Student: The target is an ATP-grasp domain-containing protein from Nitrosopumilus sp.

Target sequence: MITGSEEVILGIKRDPSFGPVLMFGLGGIYVEIFKDISFGVAPLSYKEARKMIEKTSAYRILKGSRGRAPRDIDKIVDSLIRLGQLAIDYPQIQELDINPLFVLDEGQGSIIGDARMLLKN

Starting minibinder: MKKIIRFKKLARVFGLDPKYSSLFLLFVIQQQIQAEFGIDQSEEFKRRFSSTLDPEEYEALQSFYDENKPEIEKLLKEDEEEEEEEEEE

Predicted complex (target, then binder):
């Protein structure tokens, strides 16, 4: 557990019709209980990746509130864009999940807690 | 053919710098895919990956990977063995 961070999940899956699809949501039990996950088809623009975050309940927590600094949303956006490009560059990636990603304060980056990748021909 | 690669131990040892944690993971991922499938896309990946980084940052990531490759491969192997043990259950 990383003090002063929020846990999120980033992922890649392949849809037979749409190709590589990026996923974003809050980490921990919230993703299972609320099913508050957004999707975007790669490649992602900055606006598309940011919108993926903004339309989840995670955004309210990540943007901060009275007495809490915002988390590093721009780092999440950058990671989503890079994962999208990775999925395009390597069709062999069938699935990839980063769970949890510990998102620090604005400008401070993020830390990978765990990640898994499924490769397939 | 399917293969699962996990990066849990690797992230815990090499992913603690918030500036580079996710970038380093992506760098390792592409290295593993290229090795697994015998693909040489290093120049194309380098061009795309580095387009949003200073050239010095990319060279630092490459140097760090090269200097630590034996330990990186050891940690990936340890994660692989744990995944195989779980599958046998």
């Amino acid at each position: 557990m990383i003090t002063g961070s929020e846990e999120v999940i980033l992922g890649i899956k392949r849809d037979p019709s749409f190709g590589p699809v990026l996923m974003f949501g809050l980490g921990g039990i919230y993703v299972e209980i609320f099913k508050d996950i957004s999707f975007g088809v790669a490649p992602l623009s900055y606006k598309e990746a940011r919108k993926m975050i903004e339309k989840t309940s995670a955004y309210r927590i990540l943007k901060g509130s009275r007495g809490r600094a915002p988390r590093d949303i721009d780092k999440i956006v950058d990671s989503l864009i890079r994962l999208g490009q990775l999925a395009i560059d390597y069709p062999q990636i069938q699935e990839l999940d980063i769970n949890p990603l510990f998102v620090l304060d604005e400008g401070q980056g993020s830390i990978i807690g765990d990640a898994r990748m499924l490769l397939k021909n | 053919m399917k293969k699962i690669i996990r990066f849990k131990k690797l992230a815990r040892v090499f992913g603690l710098d918030p500036k580079y944690s996710s970038l380093f993971l992506l760098f390792v991922i592409q290295q593993q895919i290229q090795a697994e499938f015998g693909i040489d896309q290093s120049e194309e990946f380098k061009r795309r990956f580095s387009s949003t980084l200073d050239p010095e940052e990319y060279e630092a990531l490459q140097s760090f990977y090269d200097e630590n490759k034996p330990e990186i491969e050891k940690l990936l192997k340890e994660d692989e063995e744990e995944e195989e043990e779980e599958e046998e259950e």

All structures and binding effects here are computed, not measured.

What does M1S+S51R do to the binder?

Tutor: Predicted binding is stronger, and this mutant becomes the running best. M1 only brushes target L119, K120 and N121, whereas S1 forms a backbone hydrogen bond with N121, at the tip of the binder's strand. In the second helix, R51 just reaches target Q85, where serine has no steady contact. Either mutation could be responsible.

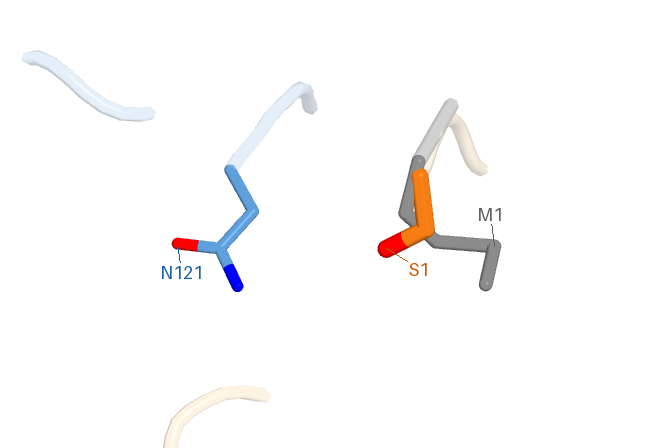
M1S beside target N121, with the old side chain gray, the new one orange and target residues blue. In every panel, a dashed line is a polar contact in that particular model; the text follows the consensus of the predictions, so the two can differ.

Student: What about R6N+K8N?

Tutor: The pair is predicted to be neutral and is not kept. Strand residue R6 gives up its salt bridge with target D114. In the following loop, N8 still lies against D114 and adds a hydrogen bond to the backbone of target A115, which may offset that loss.

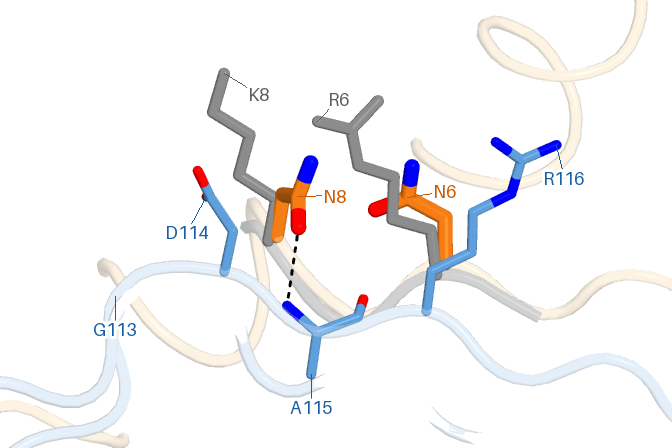
R6N+K8N with target G113, D114, A115 and R116.

Student: And R6P?

Tutor: The modelled interface deteriorates, so R6 stays. The D114 salt bridge goes again, and proline only grazes target A115 and R116. Since the asparagine mutant loses the same bridge without harm, proline's shape is a likely culprit: it lacks a backbone NH and fits poorly in a strand.

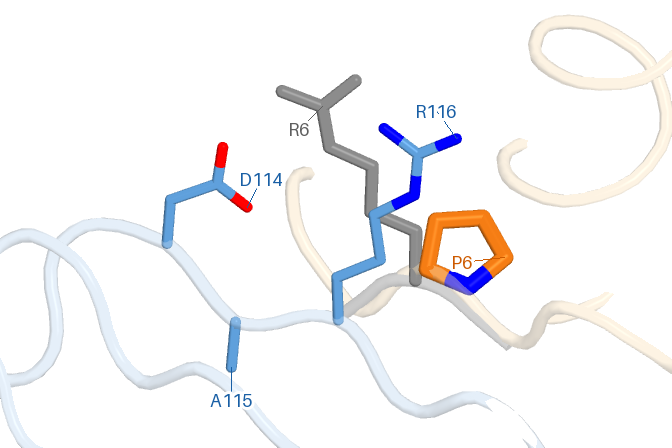
R6P with target D114, A115 and R116.

Student: How does K3N+S22M fare?

Tutor: Predicted binding is about the same, and the running best stands. N3 preserves the backbone hydrogen bond with target L119, which needs no particular side chain. In the first helix, M22 trades serine's hydrogen bond to target K75 for contact with S79, I98 and L101. Binder S1 loses its bond to target N121, so gains and losses may cancel.

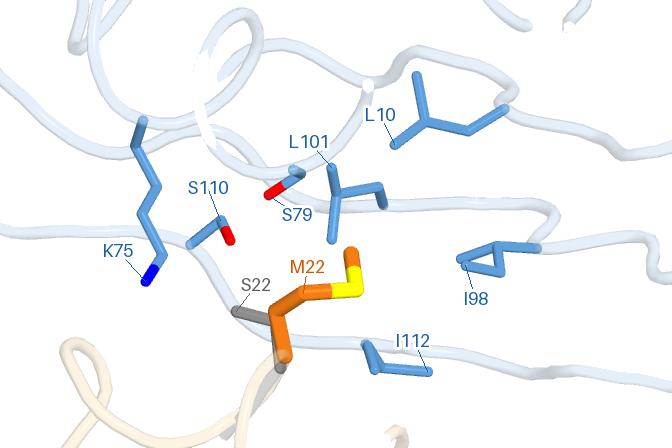
S22M among target L10, K75, S79, I98, L101, S110 and I112.

Student: What happens with S1H+I33E?

Tutor: This mutant is strongly disfavored by the calculation and is discarded. H1 retains the backbone bond with target N121. But I33, in the first helix, nestles among target Y90, I93, M117 and L119, while E33 finds no steady partner, and the binder shifts position. A charge facing that hydrophobic patch is the probable cause, although the mutations are not tested separately.

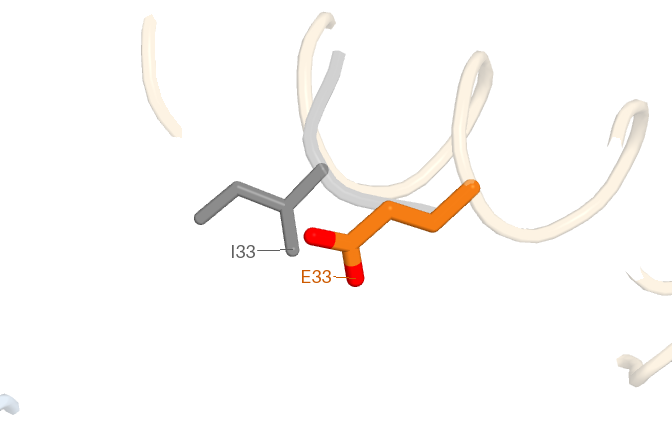
I33E, with the old binder laid onto the new pose and no target residue close enough to draw.

Student: What does A11T do?

Tutor: The modelled interface improves, making this the new running best. In the loop after the strand, alanine simply rests against target I112. Threonine keeps that contact and adds a hydrogen bond to the I112 backbone. Its hydroxyl and methyl groups plausibly suit a spot offering both polar backbone and a greasy side chain, even though binder P18 and L26 lose some contacts.

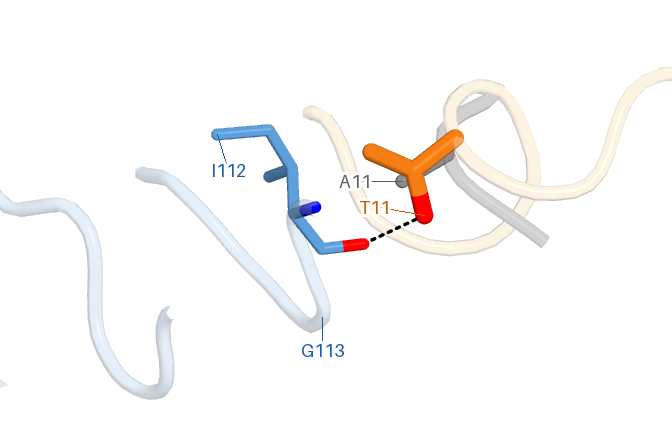
A11T with target I112 and G113.

Student: And F7S, in the strand?

Tutor: Predicted binding is weaker, so F7 remains. Serine maintains the backbone hydrogen bond with target A115 but cannot cover A115 and M117 as the ring does. That suggests this position needs nonpolar bulk as well as strand pairing.

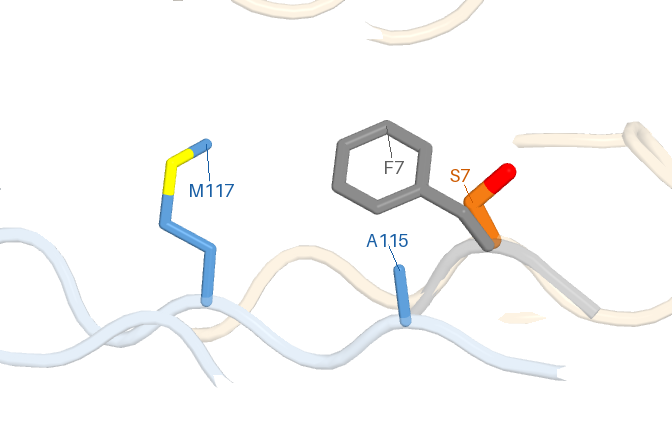
F7S with target A115 and M117.

Student: What comes of K19N+E83L?

Tutor: The calculation shows no real difference, and neither mutation is carried forward. Position 19 stays at the fringe, near target K75. In the third helix, L83 forfeits glutamate's salt bridge with target R116. Binder T11 also loses its hydrogen bond while P18 regains contacts, so the bridge looks dispensable, at least in this combination.

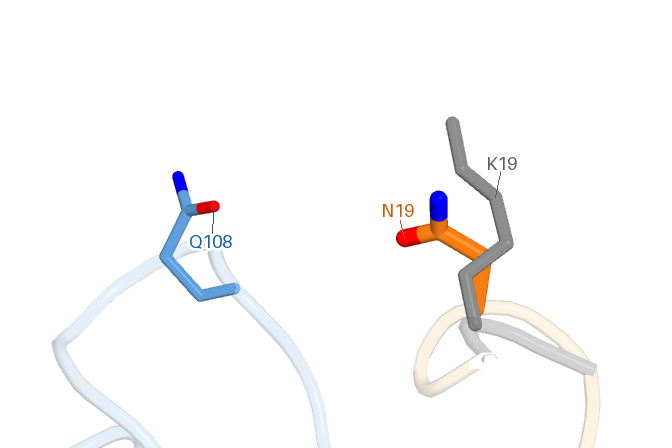
K19N near target Q108.

Student: How about E36V?

Tutor: It is predicted to be tolerated, but brings no gain and is left out. Valine, in the first helix, settles against target L119, which glutamate hardly reaches. The added hydrophobic contact is apparently too minor to matter.

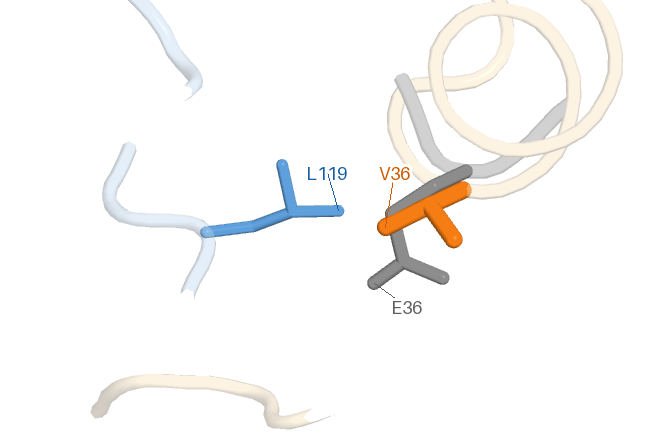
E36V beside target L119.

Student: What is the effect of I5F+R48K?

Tutor: Predicted binding holds level, so the running best is unchanged. F5 keeps isoleucine's backbone bond and side-chain contact with target M117 and extends to L119. In the second helix, K48 still touches target Y90 but loses arginine's hold on D89. One change could be masking the other.

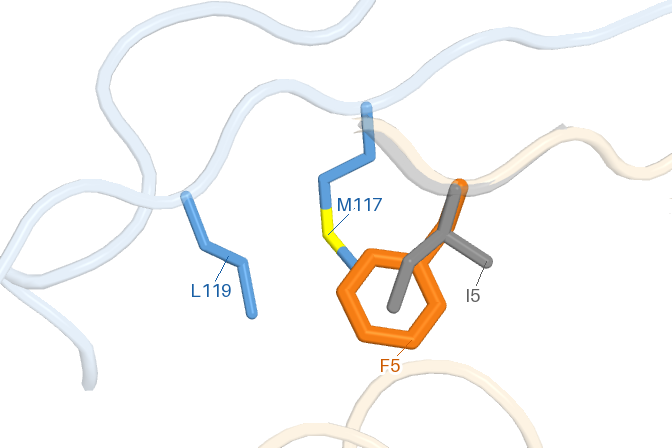
I5F with target M117 and L119.

Student: And R12Q+I39L?

Tutor: This pair is predicted to be neutral and is set aside. Both sit in loops. Q12 loses arginine's hydrogen bond to the backbone of target G113, and L39 loses a faint touch on target Q92. The bond from binder T11 disappears too, while P18 gains contacts, perhaps in compensation.

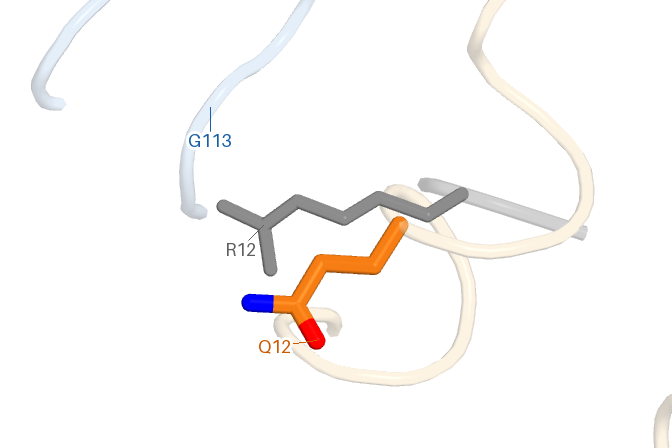
R12Q near target G113.

Student: What about L26E, in the first helix?

Tutor: It is predicted to be deleterious, and leucine stays. L26 lies against target R82, while E26 forms a salt bridge with it and touches L86. That sounds attractive, but binder T52 loses its backbone bond to R82, R51 loses a salt bridge it has by now formed with target D89, and T11 loses its hydrogen bond. The new bridge probably cannot repay those losses and the cost of partly burying a charge.

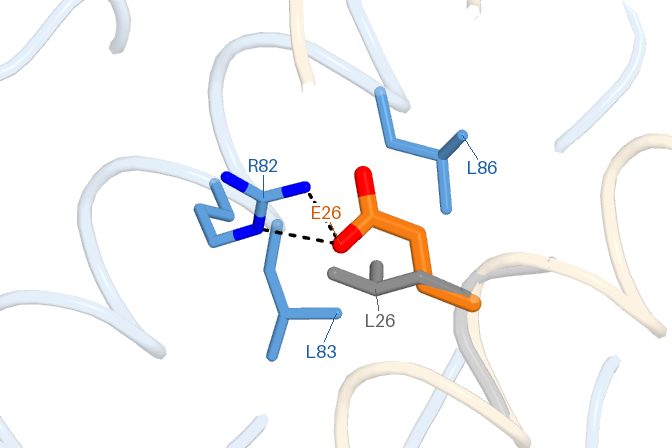
L26E with target R82, L83 and L86.

Student: How does K2E+I5F do?

Tutor: The modelled interface neither improves nor deteriorates, and the mutant is dropped. E2 keeps lysine's contact with target L118 and also meets K120, without forming a salt bridge. F5 again reaches target L119. This end of the strand seems to accept either charge.

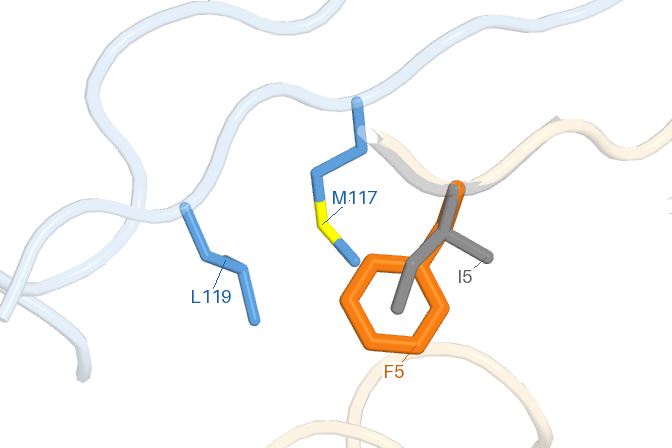
I5F beside target M117 and L119.

Student: And I5F+T52V?

Tutor: Predicted binding barely moves, so neither is adopted. In the second helix, valine reproduces threonine's contacts with target Q85 and L86 and its backbone bond to R82, suggesting that the hydroxyl is unnecessary. F5 touches target L119 as before, with no net benefit alongside any of these partners.

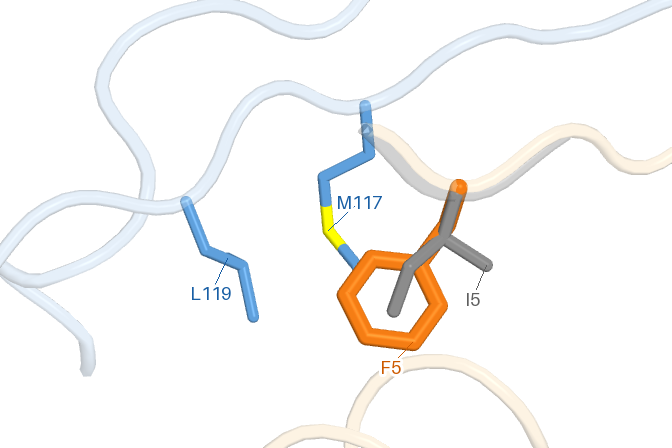
I5F next to target M117 and L119.

Student: What does R12Q+R48K give?

Tutor: The combination is predicted to be tolerated, without displacing the running best. Q12 again lacks the bond to target G113, but here K48 matches arginine, bonding to the backbone of target D89 and lying against D89 and Y90. Once more, binder T11 loses its bond as P18 gains contacts, hinting that these are alternative ways to hold this region.

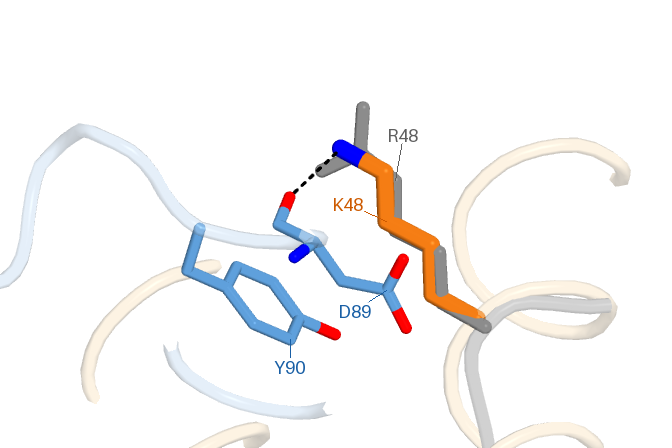
R48K with target D89 and Y90.

Student: What about F7Y+F37H?

Tutor: The predicted effect is neutral, and the pair is not retained. Y7 keeps the backbone bond to target A115 and covers A115 and M117, consistent with the ring being what serine lacks. Late in the first helix, H37 only skims target Q92, whereas F37 contacts Q92, L119 and N121. The contacts do not explain why that loss costs so little.

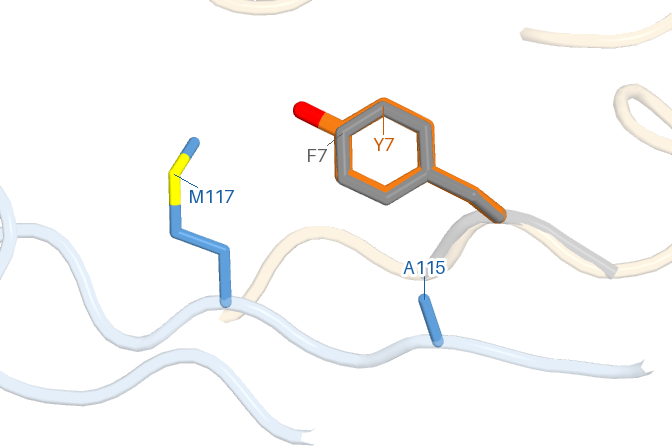
F7Y with target A115 and M117.

Student: Which design comes out best overall?

Tutor: The one carrying M1S+S51R+A11T, whose predicted binding is stronger than the starting design's and whose interface is modelled with confidence.

Final sequence: SKKIIRFKKLTRVFGLDPKYSSLFLLFVIQQQIQAEFGIDQSEEFKRRFSRTLDPEEYEALQSFYDENKPEIEKLLKEDEEEEEEEEEE

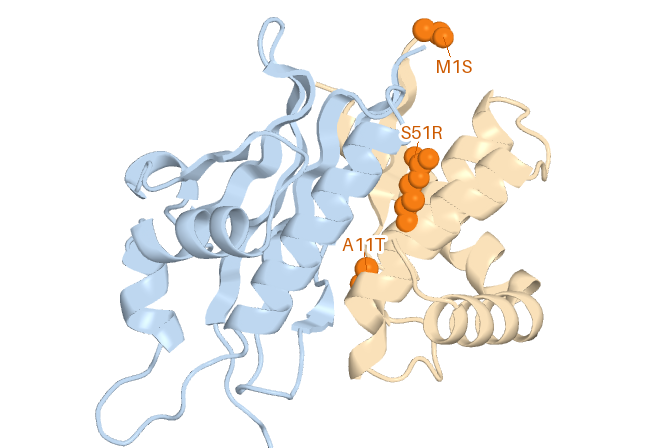
The final complex, with the target pale blue, the binder pale orange and side chains that differ from the start as orange spheres.

Student: So what does this target want from a binder?

Tutor: The predictions favor a strand whose backbone pairs with target A115, M117, L119 and N121 through binder positions 7, 5, 3 and 1. Position 7 does best with an aromatic ring, position 5 accepts isoleucine or phenylalanine, and positions 2 and 3 tolerate different polar residues. In the following loop, threonine is favored over alanine at 11, beside target I112.

The first helix supplies a hydrophobic face, with binder L25, L26, I29 and I33 covering target I112, R82, L86, Y90 and M117, although only 26 and 33 are probed. The second helix meets target Q85, D89 and Y90, with arginine or lysine at 48, threonine or valine at 52, and arginine at 51, which is favored together with serine at 1.

The calculations argue against proline at 6, a small polar residue at 7, and glutamate at 26 or, probably, 33. Extra contacts around the edges bring little predicted gain, so preserving the strand pairing and the hydrophobic face comes first.